# Tuning a nanobody against a YCII-related domain

The surface this nanobody covers is a patch of loops and helix on a YCII-related domain-containing protein from Chloroflexota. It mixes prolines, alanines and a phenylalanine with polar and charged side chains.

Target sequence: MFVMIYTQGPAWQTVKTVAELPFYREHSKYMRQVFETGQLLMGGPFLDNQGAIAILDVEDEAQARKIVAHDPFVQARVVEPHLHPWHAYFNQYQARTTPSGS

Starting nanobody: QVQLQESGGGLVQAGGSLRLSCTTSGFTSDGATVSWFRQAPGEEREFVGAIMPSGGATDYADSVKGRFTISRDNAKNTFYLQMNSLKTEDTAVYYCAASQLPDDDDELNLPPDYWGQGTQVTVSS

Backbone model:
């Protein structure tokens, strides 16, 4: 799995909510599509308005980078992406959402 | 080497129009997101608007919506900022910046890697 941490980019406008940032509609639609494919497990903005996090369920770093690069917020430099390969050693969430056998 | 060059700046009266150009070299413009920023003296650089490669989606700062339009000509590797109904507060140095989709490494960074040198726009009352 991969963790993506978004920080503010040069097009981020600090006086605005995330929903008021450039290309929010395109970003929201894109992230919903990634979520519906099962490649986004969870994500959302930080409540202190400093960025966002996304947990990507993909095995291949090249696939994770493609998901990130096609995000309209990344393309327009609204956010700066920081992608890390990640192992969830402590994880109670998976037991609540996944049937046994995985 | 990727290069961006702005042109078309100058002096214009309030209510007038001006068109800026951003000519790109070293990459294909149809795969790039191009953003326009501006900076007035003593202020931080601010976002003006951008155009995305796929679908040509555009977005603009609230202060310029309805007055400014971004377009591109892929055959000329050129992006345009059409500025109408200019106001004195539009006086600034205008910059274009470009981002391309990265290859297979982690070239995703803070600001766009490629910035132009800027062109001065002065709006007189």
């Amino acid at each position: 799995m991969f963790v993506m941490i978004y920080t503010q980019g040069p097009a981020w406008q600090t006086v605005k909510t995330v929903a008021e940032l450039p290309f929010y509609r395109e970003h929201s639609k894109y992230m919903r599509q990634v979520f519906e494919t099962g490649q986004l497990l969870m994500g959302g903005p930080f409540l202190d308005n400093q960025g966002a996090i996304a947990i990507l369920d993909v095995e291949d770093e090249a696939q994770a980078r493609k998901i990130v690069a096609h995000d309209p917020f990344v393309q327009a430099r609204v956010v700066e992406p920081h992608l890390h390969p990640w192992h969830a050693y402590f994880n109670q969430y998976q037991a609540r959402t996944t049937p046994s056998g995985s | 080497q990727v290069q961006l060059q702005e042109s078309g700046g100058g002096l214009v009266q309030a209510g007038g129009s001006l068109r800026l150009s951003c000519t790109t070299s070293g990459f294909t413009s149809d795969g790039a997101t191009v953003s326009w920023f501006r900076q007035a003296p003593g202020e931080e650089r601010e976002f003006v608007g951008a155009i995305m490669p796929s679908g040509g989606a555009t977005d603009y700062a609230d202060s310029v919506k309805g007055r400014f339009t971004i377009s591109r000509d892929n055959a000329k590797n050129t992006f345009y900022l059409q500025m109408n109904s200019l106001k004195t507060e539009d006086t600034a140095v205008y910059y274009c910046a470009a981002s391309q989709l990265p290859d297979d490494d982690d070239e995703l960074n803070l600001p766009p890697d490629y910035w132009g040198q800027g062109t001065q726009v002065t709006v007189s009352s």

All structures and binding effects here are computed, and nothing has been measured. Numbering runs sequentially along each chain, without an antibody scheme.

At the start, the binder's framework residues F37 and F47 cover target P10, A11 and P22, while its D62 forms a salt bridge with target K16. CDR2 residues A50, M52 and D59 gather around target F23. Binder T33, M52 and L101 meet target Q75, and binder P102 rests on target A69. Each mutant is built from, and compared with, the best sequence so far, which I call the working design.

## Mutant 1

D59->V + L108->M + P112->E makes predicted binding far weaker. Binder D59 lies against target P22 and F23 and hydrogen-bonds to the F23 backbone, whereas the other two positions make little or no contact. A valine side chain cannot supply that bond, which may matter, but the mutant has no reliable pose to inspect.

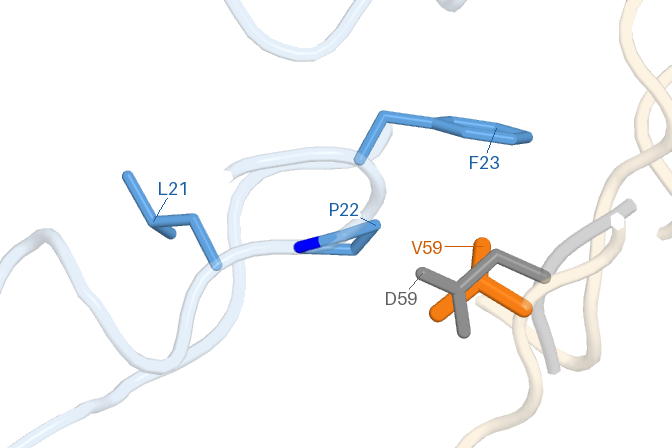
D59->V near target L21, P22 and F23, with the old side chain gray, the new one orange and target residues blue. Only one of the repeated predictions is pictured each time, with dashes for its possible hydrogen bonds; some don't hold up in repeat predictions, and the text doesn't count them.

## Mutant 2

M52->G + L101->F scores far below the working design. Binder M52 spans target F23, P72 and Q75, and binder L101 also meets Q75. Glycine removes a whole hydrophobic side chain while phenylalanine adds a rigid ring. Either could be why the model cannot place the binder convincingly.

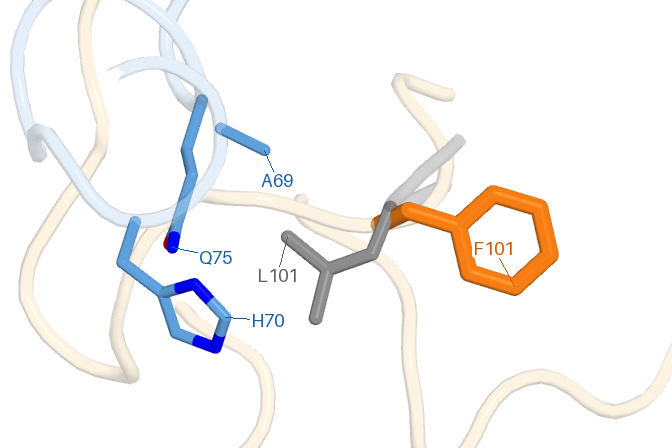
L101->F, overlaid on the earlier pose, near target A69, H70 and Q75.

## Mutant 3

With D105->A + D106->E, predicted binding is about the same. Neither CDR3 aspartate holds a steady contact. The new alanine only grazes target A62 and the glutamate stays unengaged, so the starting sequence remains the working design.

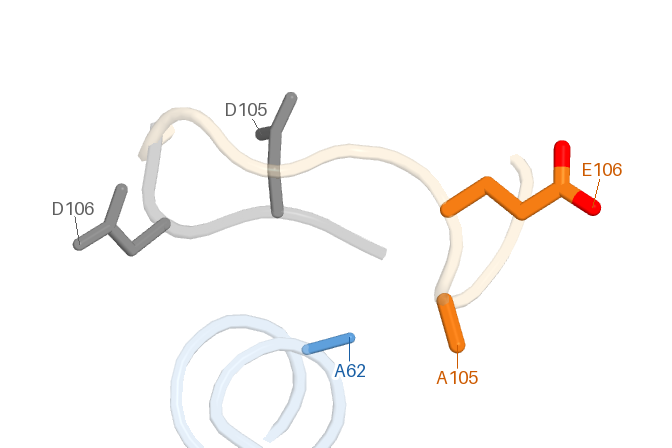
D105->A + D106->E near target A62, with the old binder overlaid on the new pose.

## Mutant 4

Predicted binding is much weaker for A50->V + S99->E + D106->H. Binder A50 sits against target F23, binder S99 brushes target Q75 and R77, and position 106 has no lasting contact. Valine might crowd the ring, or glutamate might fit poorly despite the nearby arginine. Without a dependable pose, both are guesses.

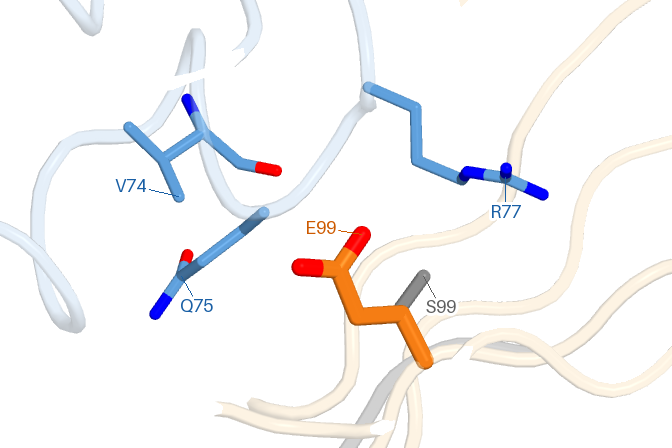
S99->E beside target V74, Q75 and R77.

## Mutant 5

L108->T + D113->S scores above the working design and replaces it. Neither old residue has a steady contact. Now the backbone of binder T108 hydrogen-bonds to target R65, and binder S113 both touches and hydrogen-bonds to target R77.

Elsewhere, binder S99 gains a hydrogen bond to the target Q75 backbone, and binder W115 meets target P10. This spread suggests that CDR3 settles differently, though neither change can take sole credit.

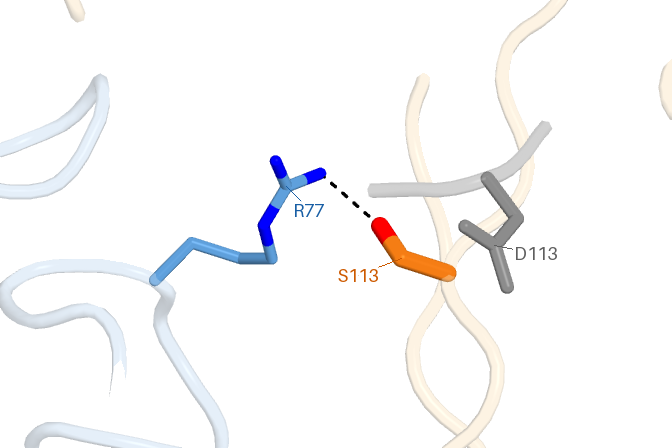
D113->S beside target R77.

## Mutant 6

A50->M + D59->V gives far weaker predicted binding. Both positions normally touch target F23, and the mutant finds no trustworthy pose. Methionine needs more room than alanine, and valine again removes the group that hydrogen-bonds to the target backbone.

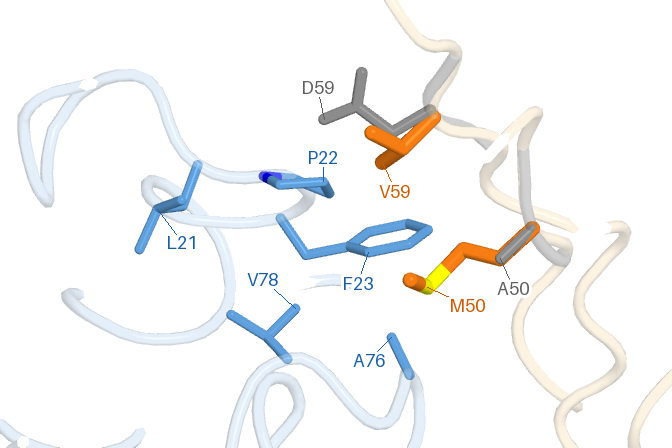
A50->M + D59->V, overlaid on the earlier pose, near target P22, F23 and A76.

## Mutant 7

M52->S + P102->R lands far below the working design. Serine barely reaches target F23 and gives up methionine's contacts with target P72 and Q75. Arginine loses proline's contact with target A69, and binder L101 comes off target Q75. Packing thins in two loops at once, which plausibly explains the drop.

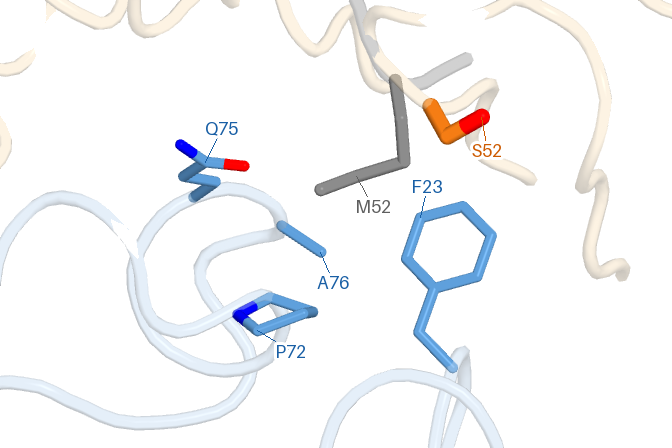
M52->S near target F23, P72, Q75 and A76.

## Mutant 8

For T33->I + A50->F, predicted binding is far weaker. In the working design, binder T33 touches target Q75 and A76 and hydrogen-bonds to that glutamine. Isoleucine lacks the hydroxyl, and phenylalanine at 50 may collide with target F23. The new pose is too uncertain to confirm either idea.

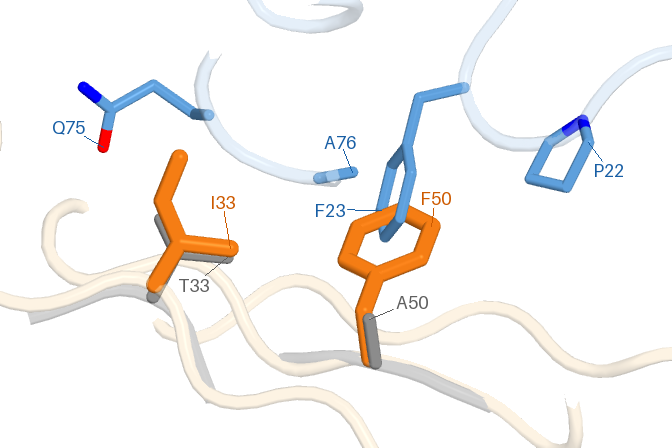
T33->I + A50->F, overlaid on the earlier pose, near target F23, Q75 and A76.

## Mutant 9

L101->I + N109->H scores about level with the working design and is not kept. Isoleucine preserves leucine's packing against target H70 and Q75, and histidine skims target R65 just as asparagine does. Binder T33 loses its hydrogen bond to target Q75, so that bond looks dispensable.

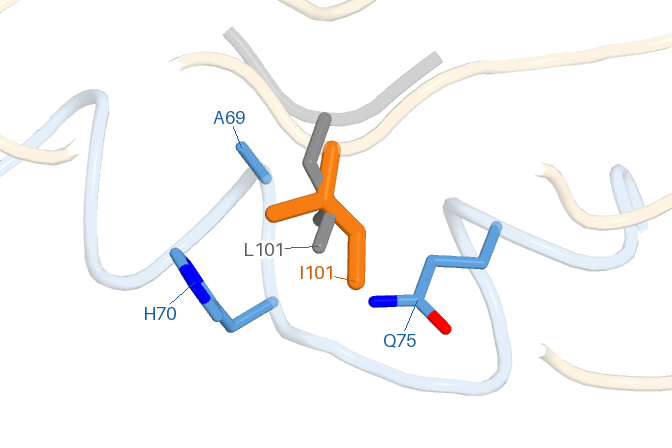
L101->I beside target A69, H70 and Q75.

## Mutant 10

P53->V + D104->E + N109->H leaves predicted binding essentially unchanged, and the working design stays. Binder position 53 loses a faint touch on target Q75, 104 remains unengaged, and 109 still grazes target R65. These peripheral positions seem to tolerate modest changes.

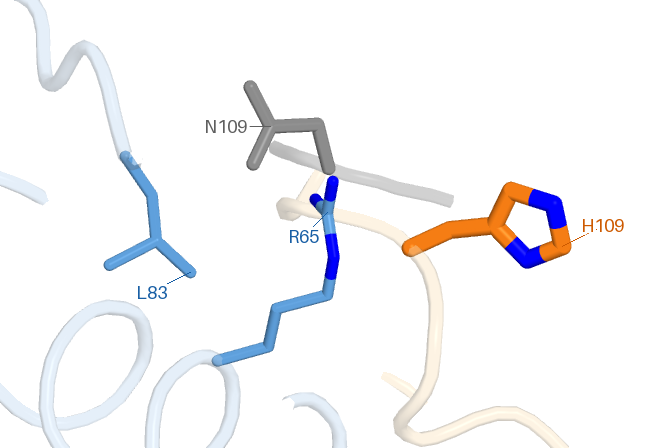
N109->H near target R65 and L83.

## Mutant 11

A50->P + T108->S + N109->S scores far below the working design. Proline could distort the binder strand facing target F23. Binder T108 bonds to target R65 through its backbone, which serine could also do, and binder N109 hardly touches the target. That makes position 50 my main suspect, although no credible pose emerges.

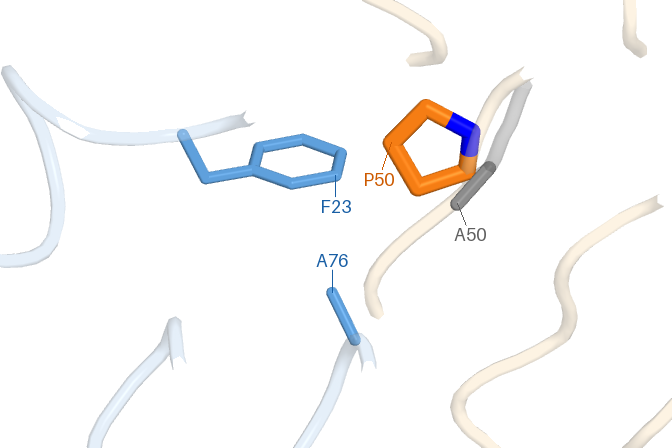
A50->P, overlaid on the earlier pose, near target F23 and A76.

## Mutant 12

S35->W + S113->Y makes predicted binding much weaker. Binder position 35 goes from grazing target A76 to lying against target R77. Tyrosine at 113 touches target P10 and R77, trading serine's hydrogen bond to that arginine for one to target E80.

The effects spread. Binder F47 and M52 gain contacts, and T33 shifts its hydrogen bond to the target Q75 backbone. Binder S99 loses its bond to that backbone, and binder L101 leaves target H70. The two large rings may be making their contacts at the expense of the existing fit.

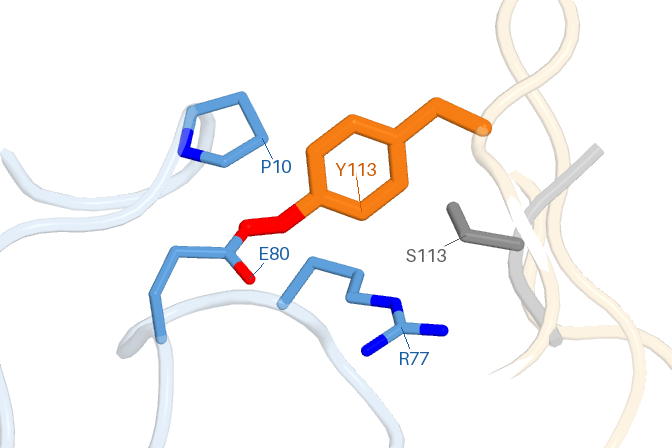
S113->Y beside target P10, R77 and E80.

## Mutant 13

Predicted binding is weaker with T58->L + D104->W. Binder position 58 barely meets target F23 either way. Unlike the aspartate, tryptophan reaches target R65, V68 and P81, and its backbone bonds to that arginine. However, binder D62 loses its salt bridge, L101 its contact with target Q75, and T108 its bond to target R65. Those losses apparently outweigh the gain.

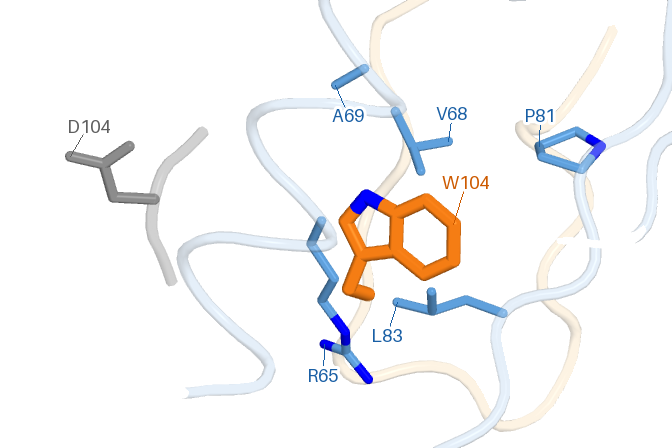
D104->W near target R65, V68 and P81, with the old binder overlaid on the new pose.

## Mutant 14

G55->L + A57->S + L110->F gives stronger predicted binding, and all three changes carry forward. Leucine at 55 reaches target E26 and P72, where glycine has no steady contact. Serine at 57 turns light touches on target F23 and E26 into packing and hydrogen-bonds to the glutamate.

At binder position 110, leucine meets only target P81, while phenylalanine covers target M4, R65, V68, P81 and L83. A broad ring should suit this mostly hydrophobic patch, but all three changes add contacts and their shares are unknown.

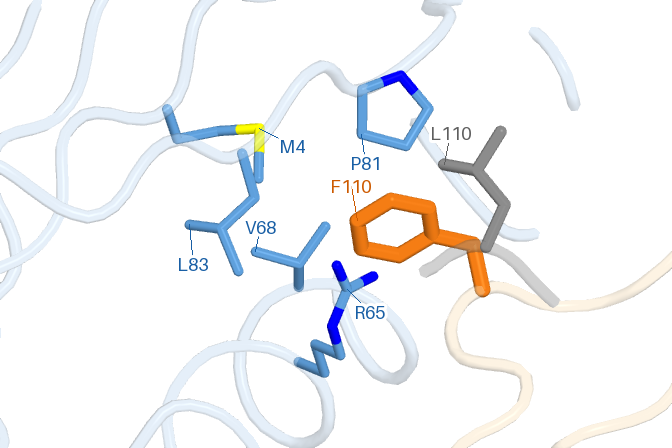
L110->F among target M4, R65, V68, P81 and L83.

## Mutant 15

A50->W + L101->Y falls far below the new working design. The largest side chain replaces alanine against target F23, and tyrosine replaces leucine against target H70 and Q75. Crowding is a reasonable explanation, but the model settles on no clear arrangement.

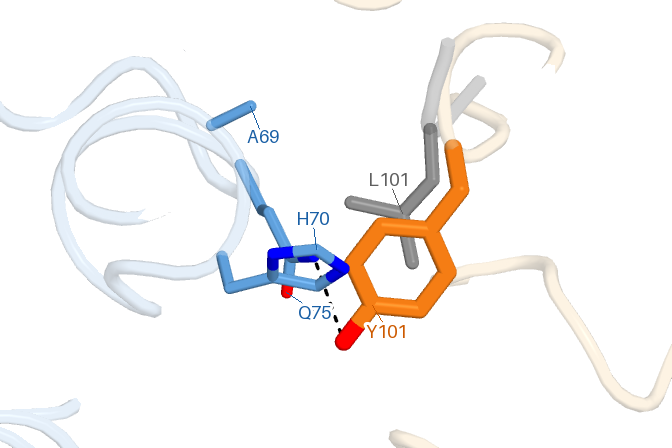
L101->Y near target A69, H70 and Q75.

## Mutant 16

S35->V + D104->E makes no appreciable difference to predicted binding and is not carried forward. Valine firms up a light contact with target A76, and glutamate turns a brush with target K66 into a salt bridge. The contacts do not explain why these gains bring no benefit.

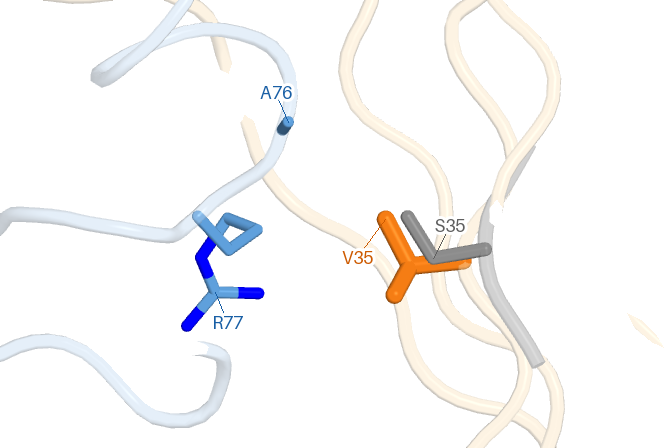
S35->V beside target A76 and R77.

## Mutant 17

D59->Y + L101->Y scores below the working design. Tyrosine at 59 still touches target P22 and F23, but swaps the F23 backbone bond for bonds to target Q13 and the E20 backbone. Tyrosine at 101 keeps leucine's contacts, adds target A69 and hydrogen-bonds to target Q75.

Meanwhile, the binder loses T33's hydrogen bond, D62's salt bridge and S113's packing against target R77. Accommodating the rings may shift the wider interface.

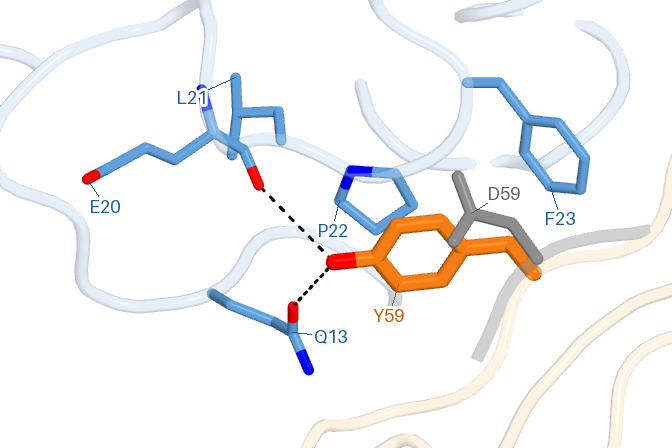
D59->Y near target Q13, E20, P22 and F23.

## Mutant 18

With M52->S + N109->H, predicted binding is far weaker. Serine keeps target F23 but loses target P72 and Q75, while histidine remains marginal. Binder L55 replaces S57 against target F23, and new polar links to target R65 and K66 do not compensate. Since N109->H appears in two neutral mutants, shrinking position 52 is the likelier cause.

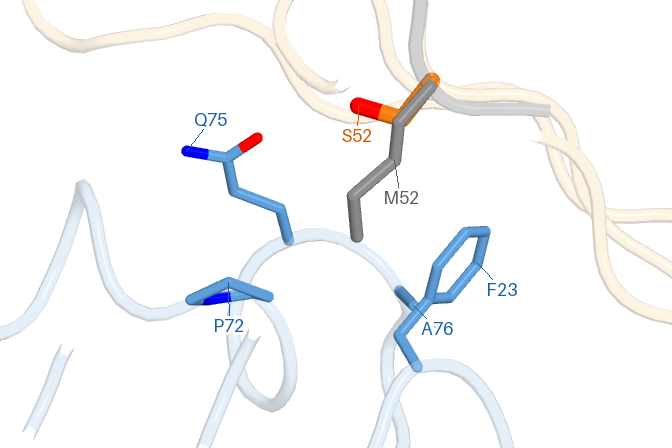
M52->S beside target F23, P72, Q75 and A76.

## Mutant 19

M52->I + P53->V scores above the working design, and both changes are kept. Isoleucine retains target F23 and P72 but releases Q75, while binder position 53 has no steady contact before or after. Binder T33 loses its hydrogen bond to target Q75, and binder P111 leaves target V74. The contacts alone do not explain the gain, though a stiffer, branched hydrophobe may fit better than flexible methionine.

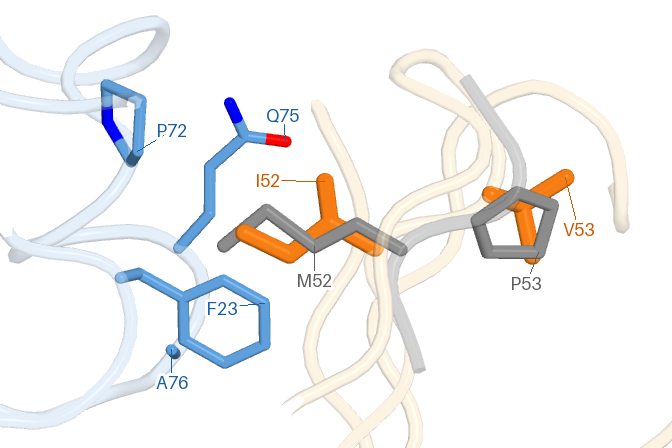
M52->I + P53->V near target F23, P72, Q75 and A76.

## What this target wants

The best design is mutant 19, with far stronger predicted binding than the start and a confidently modelled interface. It carries M52->I + P53->V + G55->L + A57->S + L108->T + L110->F + D113->S.

Final sequence: QVQLQESGGGLVQAGGSLRLSCTTSGFTSDGATVSWFRQAPGEEREFVGAIIVSLGSTDYADSVKGRFTISRDNAKNTFYLQMNSLKTEDTAVYYCAASQLPDDDDETNFPPSYWGQGTQVTVSS

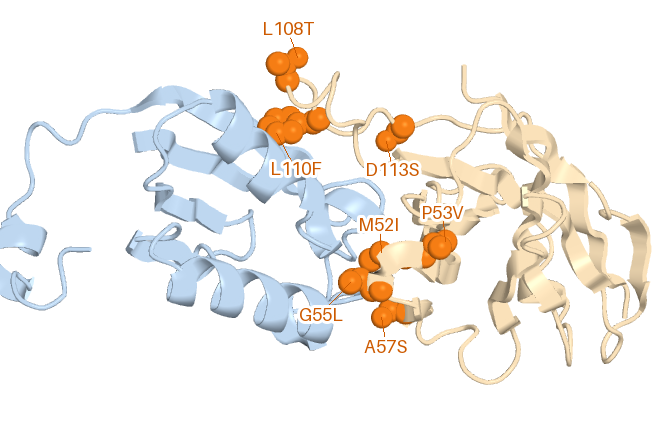
The final complex, with the target pale blue, the binder pale orange and side chains that differ from the start as orange spheres.

Around target F23 and P72, the predictions favor a binder with small alanine at 50, a medium hydrophobe at 52 and aspartate at 59 to hydrogen-bond to the target backbone. Leucine at 55 and serine at 57 extend this cluster to target E26.

In CDR3, they favor phenylalanine at 110 on the patch around target V68 and P81, an aliphatic residue at 101, and serines at 99 and 113 bonding to the target Q75 backbone and R77. Binder F37, F47 and D62 provide framework contacts, though they are never varied.

Because every mutant combines changes, these preferences are inferences. The predictions argue against replacing binder A50, shrinking position 52, or adding large rings whose new contacts displace established ones.